# Mutational analysis of a nanobody designed against a bacterial response regulator

The target was a response regulator transcription factor from Pseudomonadota, possibly a single domain of the full protein. The site comprised helical surfaces, a short stretch of strand and neighbouring loops, and the binder was a 120-residue nanobody (VHH). All structures and binding effects described here came from computational prediction, and none was measured in the laboratory.

Target sequence: MAGPILHIAIVDDDASVRRALARLLVAFDIEAKTFATGAEFLESLSHGPPDCLMLDVHMPGMTGLEVQLSLAESGIHLPVIIITAHDEPKAIGQTLKAGAMACLSKPLDEMVLLETIHSAFGRGPRPPSQVRG

Starting nanobody: QVQLQESGGGLVQAGGSLRLSCAASGRTSNINNVAWFRQTPGKEREFVAAIPLVNNQTLYADSVKGRLTISRGNAKNTVSLQMNVLKPDDTAVYYCAAAEVRRGNSELYWGQGTQVTVSS

Here is the predicted structure of the unmutated complex.
């Protein structure tokens, strides 16, 4: 067994997305906590930050960029994976300028997500060397 | 620490081409995405293009689509920006950026920039 369990927070207003992502992460021995709103997530930080944040761009109320900016204002520099359903170059550029480590399109390719996590933290399965190519 | 170095800028006439390069050194294993931004004096850096290092989902600003192409470079830990059909409005300092990521911590790094000047 590898080192300590990785803790990832998932912030997305779509319950089916939260459920699918949490199920995927748990299947690979990653602890997942889900939050329907950015405000709910920011409140949770009083109990300790996660190792990484998966963050939807478009949410009612507080947007993904607003979550990133709030974290920065609080001096919290979490790794952030941005998740978006739409090709929105301006919004995505702003999240990258705010320090997001990656931006992934919905529907998420599970292997791309796990490889992104592995590349950053040394966790998750290695990418298959002969993925249909 | 990650260090980023841009190269390939210069003076070119409108309609011409340039190829920029961003070389990463140091702890490069912790980088998942490389992006290009550009800046004219008195303005904020604006997004140009990004390439995730784990897939082929490149992204481009609307103002550069079809003229600029971001790709992995030939050299290890290098990303290229091929710039075709250049316009005077493309004149700017071009920066590459990447986040160095560890468990619970992420830090954004910028290169020093390379000047692109497009004359009419």
């Amino acid at each position: 067994m590898a080192g300590p369990i990785l803790h990832i927070a998932i912030v997305d207003d779509d319950a089916s997305v939260r459920r699918a992502l949490a199920r995927l992460l748990v299947a690979f021995d990653i602890e997942a906590k889900t939050f329907a709103t950015g405000a709910e997530f920011l409140e949770s930080l009083s109990h300790g930050p996660p190792d990484c944040l998966m963050l939807d761009v478009h949410m009612p109320g507080m947007t993904g960029l607003e979550v990133q900016l709030s974290l920065a204002e609080s001096g919290i520099h979490l790794p952030v994976i941005i998740i978006t359903a739409h090709d929105e170059p301006k919004a995505i550029g702003q999240t990258l300028k705010a320090g997001a480590m990656a931006c992934l399109s919905k529907p998420l390719d599970e292997m791309v997500l796990l490889e992104t996590i592995h590349s950053a933290f040394g966790r998750g399965p290695r990418p298959p060397s002969q993925v249909r190519g | 620490q990650v260090q980023l170095q841009e190269s390939g800028g210069g003076l070119v006439q409108a309609g011409g081409s340039l190829r920029l390069s961003c070389a990463a050194s140091g702890r490069t294993s912790n980088i998942n995405n490389v992006a290009w931004f550009r800046q004219t004096p008195g303005k904020e850096r604006e997004f140009v293009a990004a390439i995730p290092l784990v897939n082929n989902q490149t992204l481009y600003a609307d103002s550069v689509k079809g003229r600029l192409t971001i790709s992995r470079g030939n050299a290890k830990n290098t990303v290229s920006l091929q710039m075709n059909v250049l316009k005077p409005d493309d004149t700017a300092v071009y920066y590459c950026a990447a986040a160095e990521v560890r468990r619970g911590n992420s830090e954004l790094y910028w290169g020093q920039g390379t000047q692109v000047t497009v004359s009419s």

Residues are numbered sequentially along each chain, without an antibody numbering scheme. Mutations always refer to the binder. Each variant was built on, and compared with, the best design so far, called the parent.

## N32Q and L108Q

In CDR1, N32 packed on target M101 and hydrogen-bonded to target S119. In CDR3, L108 lay against target K97 and G99. By the model's reckoning, the variant was a stronger binder than the starting design, and it became the parent.

Q32 kept both contacts, added packing on target S119 and A120, and bonded to the S119 backbone. Q108 bonded to the target backbone at L96 and K97, near a helix end. Binder N33 gained backbone partners in target A100 and M101, while the salt bridge from binder K65 to target D87 disappeared. Glutamine's long reach and amide group probably suited the exposed backbone, although neither mutation was tested alone.

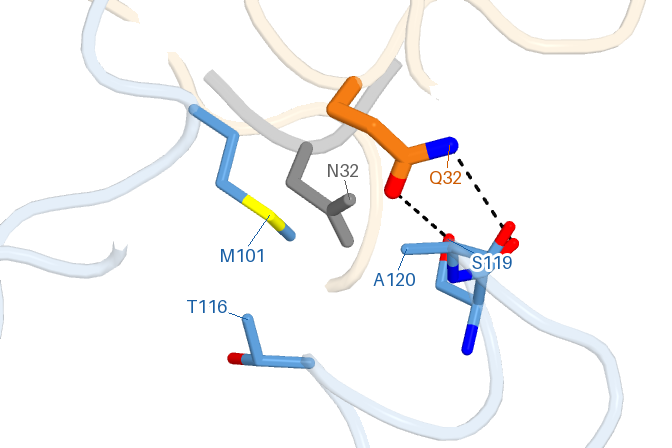
N32Q beside target M101, T116, S119 and A120, with the old side chain gray, the new one orange and the target blue. The close-ups each come from a single predicted structure, whose polar contacts are dashed; the discussion ignores those that don't recur across predictions.

## R103E and S106D

In CDR3, R103 formed a salt bridge with target D51, bonded to the backbone of P4 and I5, and packed on P4, L6 and F121. S106 made a backbone-to-backbone hydrogen bond with target H77 and packed on P79. The variant behaved as a severely compromised binder in the prediction.

It could not be placed reliably on the target. Repulsion between the new acidic groups and target D51 was a plausible cause.

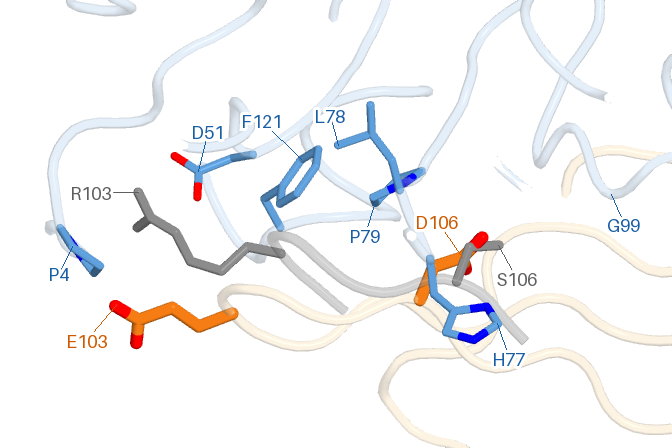
R103E and S106D with target P4, D51, H77, P79 and F121.

## Q32R and G104S

Q32 bonded to both the side chain and backbone of target S119, and G104 in CDR3 shared a backbone hydrogen bond with target D51. Computationally, the binder carrying these mutations bound unfavorably compared with the parent.

S104 added bonds to target D51 and the P50 backbone. R32, however, exchanged its S119 bonds for one to the A120 backbone, and binder N33 lost its bonds to target A100 and M101. These losses may have outweighed the gains.

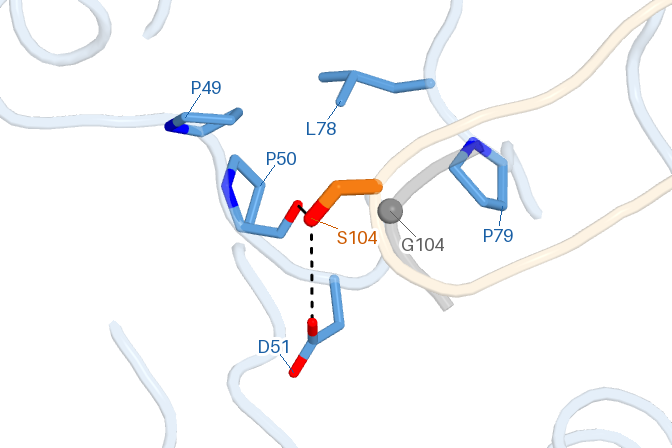
G104S with target P50, D51 and P79.

## Q32R and N105T

The replacement of Q32, the partner of target S119, was here paired with a change at N105 in CDR3, which only grazed target H77 and P79. The model judged the variant a weaker binder than the parent.

T105 remained peripheral, and the same CDR1 hydrogen bonds were lost. This recurrence implicated arginine, which was perhaps too long to preserve them.

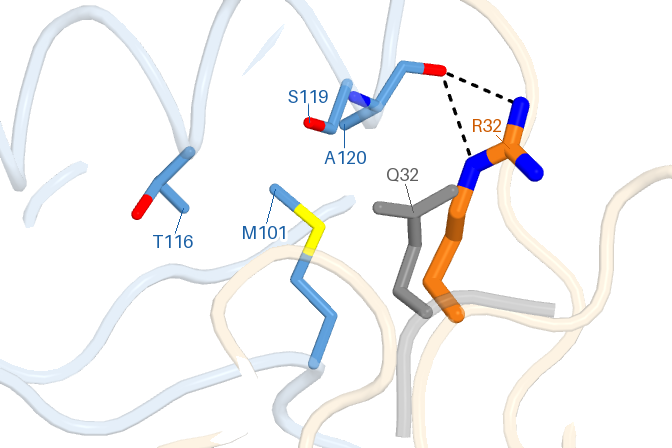
Q32R with target M101, T116, S119 and A120.

## N33P and S106N

N33 in CDR1 bonded to the backbone of target A100 and M101, while S106 rested against target H77 and P79. The variant behaved as a much poorer binder in the prediction.

N106 retained the serine's contacts and added a bond to the target G99 backbone. P33 made no lasting contact, and binder Q32 no longer packed on target A120. Proline cannot donate hydrogen bonds and restricts the backbone, making it the likelier cause.

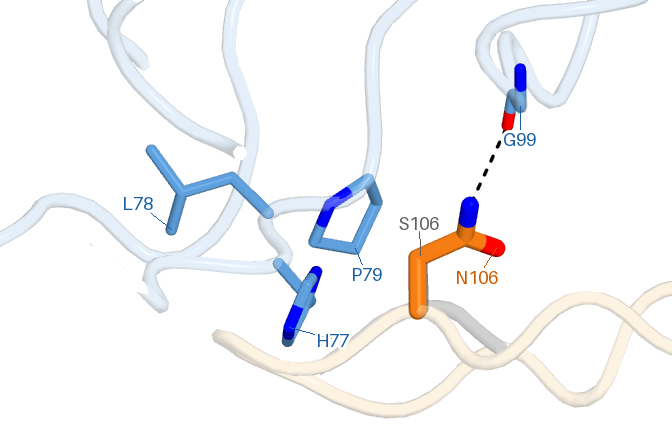
S106N with target H77, L78, P79 and G99.

## G104P and S106G

G104 and S106 paired through their backbones with target D51 and H77, respectively. Computationally, this variant bound far less favorably than the parent.

No dependable binding mode emerged. Proline removes a backbone NH and glycine adds flexibility, so either could have disturbed the loop's fit.

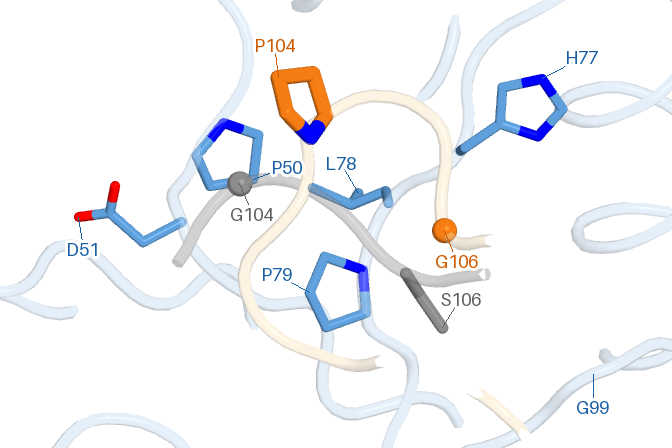
G104P and S106G laid onto the parent's pose, with target D51, H77 and P79.

## V54H and R103M

V54 in CDR2 packed on target E115 and S119, and R103 held the salt bridge to target D51. By the model's reckoning, the variant was about as good a binder as the parent, which was retained.

H54 hydrogen-bonded to target S119. M103 had no persistent partner, and the bond from binder G104 to target D51 was lost. Either the arginine contributed less than its contacts suggested, or the histidine compensated.

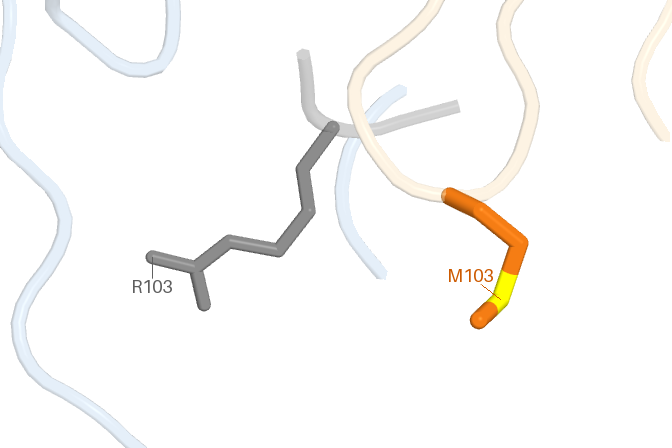
R103M with the parent laid onto the new pose, where no target residue is close enough to be drawn.

## G104R and S106A

G104 touched target D51 through its backbone, and S106 met target H77 and P79. The variant behaved as a binder roughly equivalent to the parent in the prediction, and was not carried forward.

R104 added packing and a salt bridge to target D51, without evident net benefit. A106 preserved both of the serine's contacts, suggesting that the hydroxyl was dispensable.

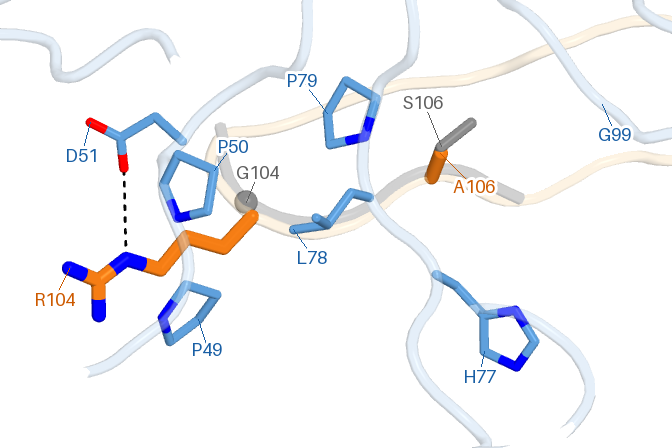
G104R and S106A with target D51, H77 and P79.

## A99Y and S106E

Binder A99 in CDR3 lightly brushed target G99, A100 and M101, and S106 packed on target P79. Computationally, the binder carrying these mutations bound very unfavorably compared with the parent.

Its position on the target was uncertain. Tyrosine may have been too bulky for the available gap, although the acidic residue at 106 could also have been responsible.

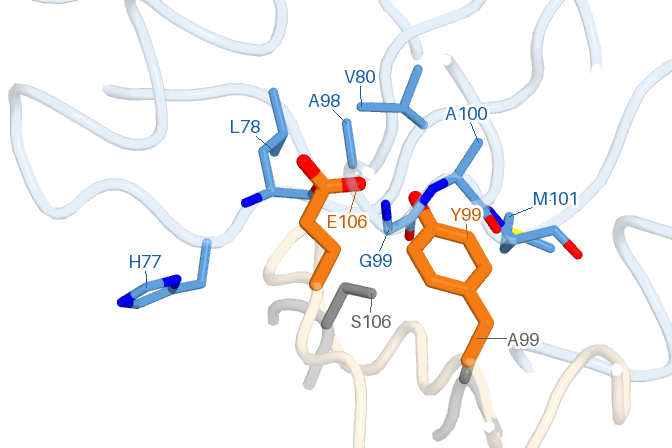
A99Y and S106E laid onto the parent's pose, with target H77, G99, A100 and M101.

## L59G and S106G

L59 in CDR2 packed on target I92, and S106 sat against target H77 and P79. The model rated the variant a far weaker binder than the parent.

No credible complex was obtained. Removing both side chains may have cost packing and loosened the backbone. Both variants containing S106G fared badly, but each carried another mutation.

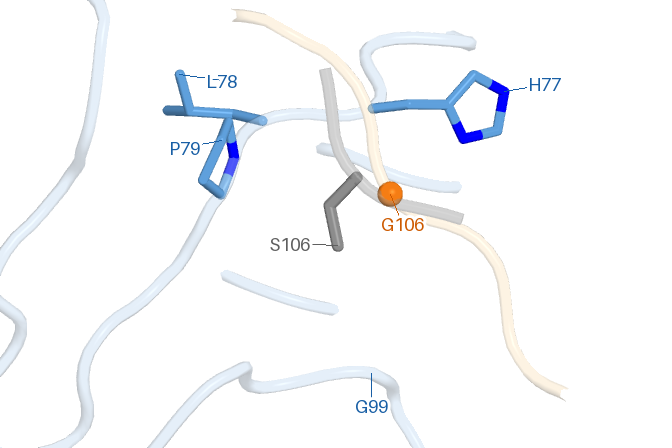
S106G with target H77, L78, P79 and G99.

## R103H and G104Q

R103 and G104 both engaged target D51, through a salt bridge and a backbone bond. The variant's predicted behavior was about equivalent to that of the parent, which was kept.

H103 made no sustained contact, whereas Q104 packed on and hydrogen-bonded to target D51. This again suggested that the arginine's contacts were replaceable.

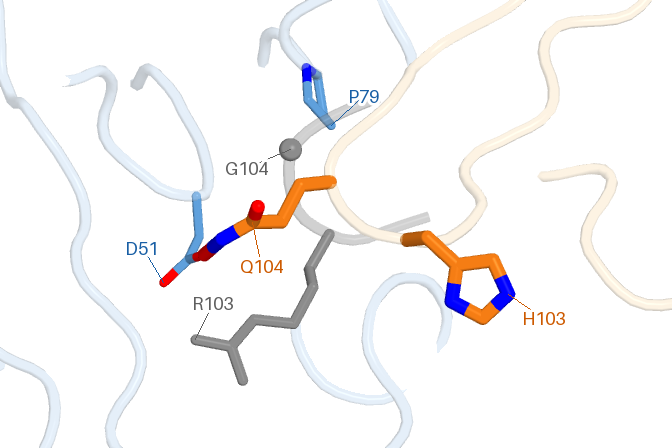
R103H and G104Q with the parent laid onto the new pose, beside target D51 and P79.

## R103L and G104T

The same two partners of target D51 were replaced, this time with branched residues. Computationally, the variant bound much less favorably than the parent.

It had no well-defined pose, so contacts offered no explanation. Loss of arginine alone seemed insufficient, since variants with methionine or histidine there had been tolerated. Threonine's β-branch may have strained the loop.

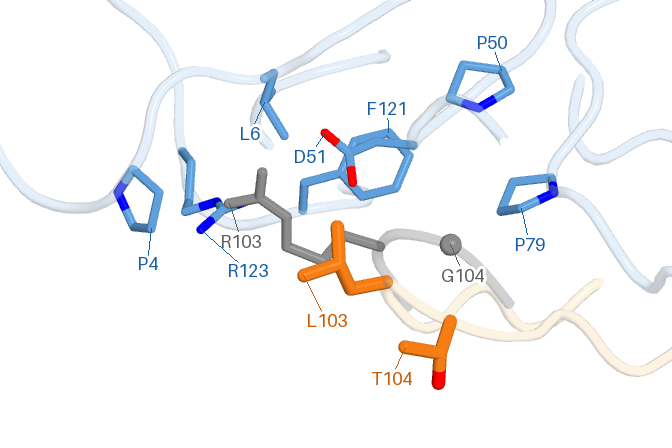
R103L and G104T with target P4, L6, D51 and F121.

## Q32Y and R103Y

Q32 bonded to target S119, and R103 reached target P4, I5, L6, D51 and F121. By the model's reckoning, the variant was a weaker binder than the parent.

Y32 bonded to the backbone of target S119 and A120 but lost the bond to the S119 side chain. Y103 only packed on target L6 and D51, and binder G104 lost its backbone bond. Aromatic bulk may have substituted poorly for these polar contacts.

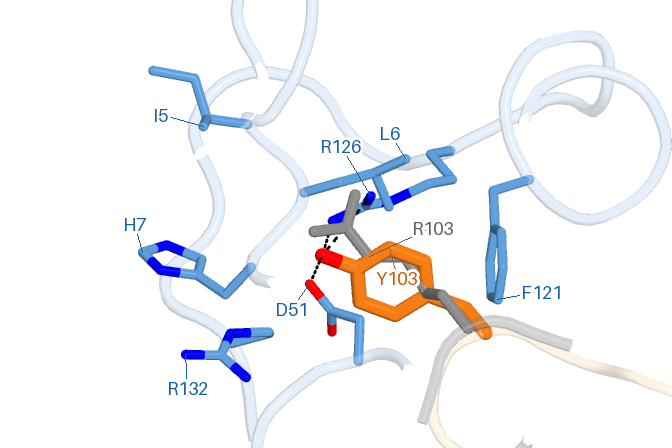
R103Y with target I5, L6, D51 and F121.

## A99V and E100S

In CDR3, binder A99 made only marginal contact with target G99, A100 and M101, and binder E100 had no regular partner. The variant behaved as an improved binder in the prediction and became the parent.

V99 packed on all three target residues, while S100 remained without a steady contact. Binder N105 and E107 now engaged target H77, although R103 lost its bonds to target P4 and I5, and binder V101 left target F121. Valine probably filled a small gap, but removal of the glutamate may also have helped.

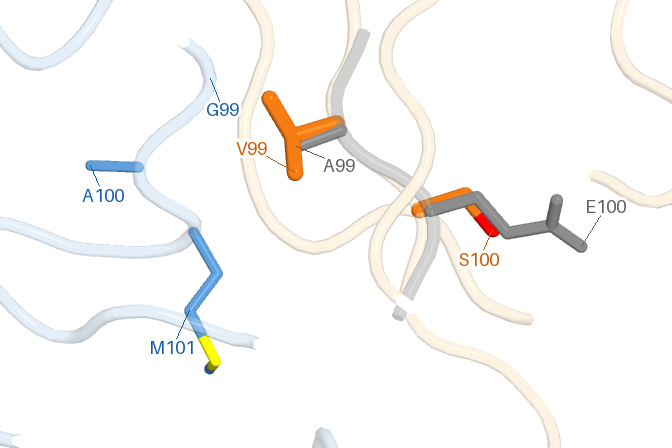
A99V and E100S with target G99, A100 and M101.

## S106A and E107S

S106 contacted target H77 and P79, and its CDR3 neighbour E107 packed on and hydrogen-bonded to H77. Computationally, the variant bound comparably to the parent, which was retained.

A106 again reproduced the serine's contacts, whereas S107 did not engage the target. The glutamate's bond therefore appeared to contribute little.

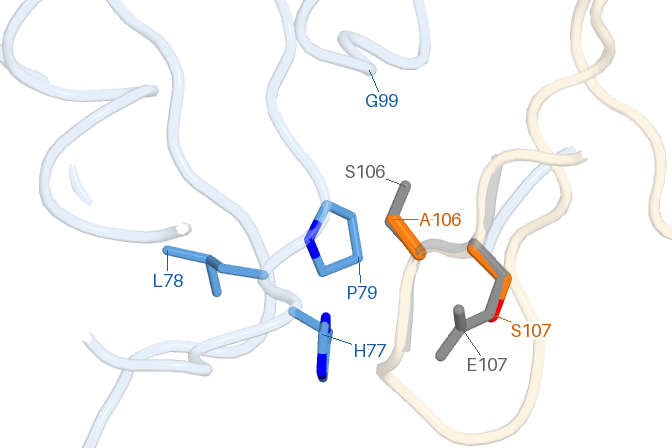
S106A and E107S with target H77, L78, P79 and G99.

## V99H and V101D

Binder V99 packed on target G99, A100 and M101, and binder V101 on target P79, M101 and A120. The model judged the variant a much weaker binder than the parent.

No reliable pose was found. A larger polar ring and a charged carboxylate were both likely to be poor matches for this nonpolar patch.

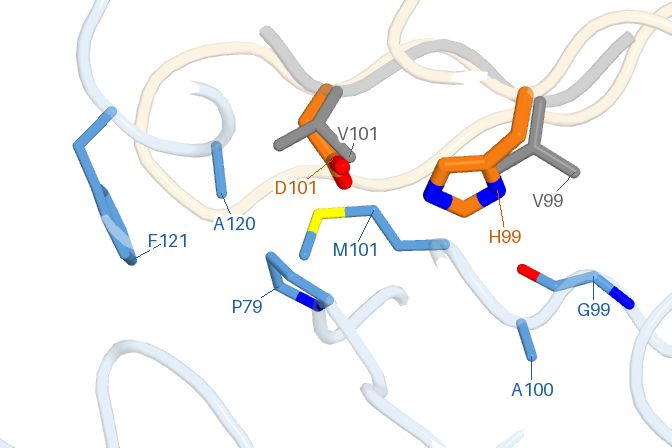
V99H and V101D with target P79, G99, M101 and A120.

## Final design and requirements of the site

The best design carried N32Q, A99V, E100S and L108Q. It was predicted to bind far better than the starting nanobody, and its interface was modelled with confidence.

Final nanobody: QVQLQESGGGLVQAGGSLRLSCAASGRTSNIQNVAWFRQTPGKEREFVAAIPLVNNQTLYADSVKGRLTISRGNAKNTVSLQMNVLKPDDTAVYYCAAVSVRRGNSEQYWGQGTQVTVSS

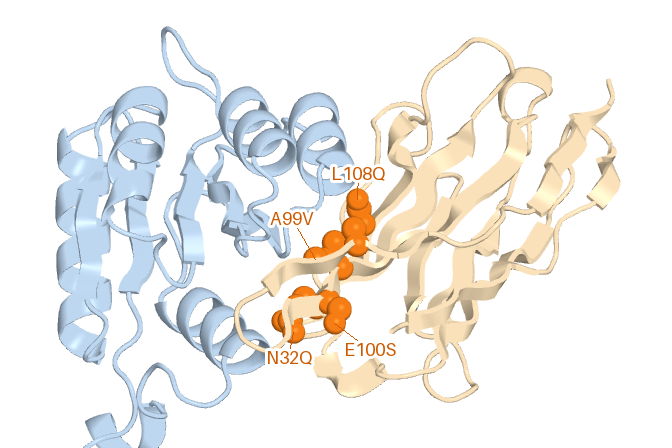
The whole final complex, with the target pale blue, the binder pale orange and the side chains that differ from the start as orange spheres.

The predictions favored compact hydrophobic side chains at binder positions 99 and 101, against the patch around target M101. They also favored amides at 32, 33 and 108, bonding to target S119 and to exposed backbone at A100, M101, L96 and K97. Serine or alanine suited position 106, where the backbone paired with target H77. Framework residues F37, E44, R45 and F47, which were never varied, covered the target helix bearing G93, L96 and K97. Positions 103, 104 and 107 accepted some substitutions, without a net gain.

The predictions disfavored variants with arginine or tyrosine at 32, proline at 33 or 104, large rings at 99, acidic residues at 101, 103 or 106, or glycine at 106. The pairs L59G with S106G and R103L with G104T were also disfavored. Because every variant changed two residues, the individual assignments remain inferences.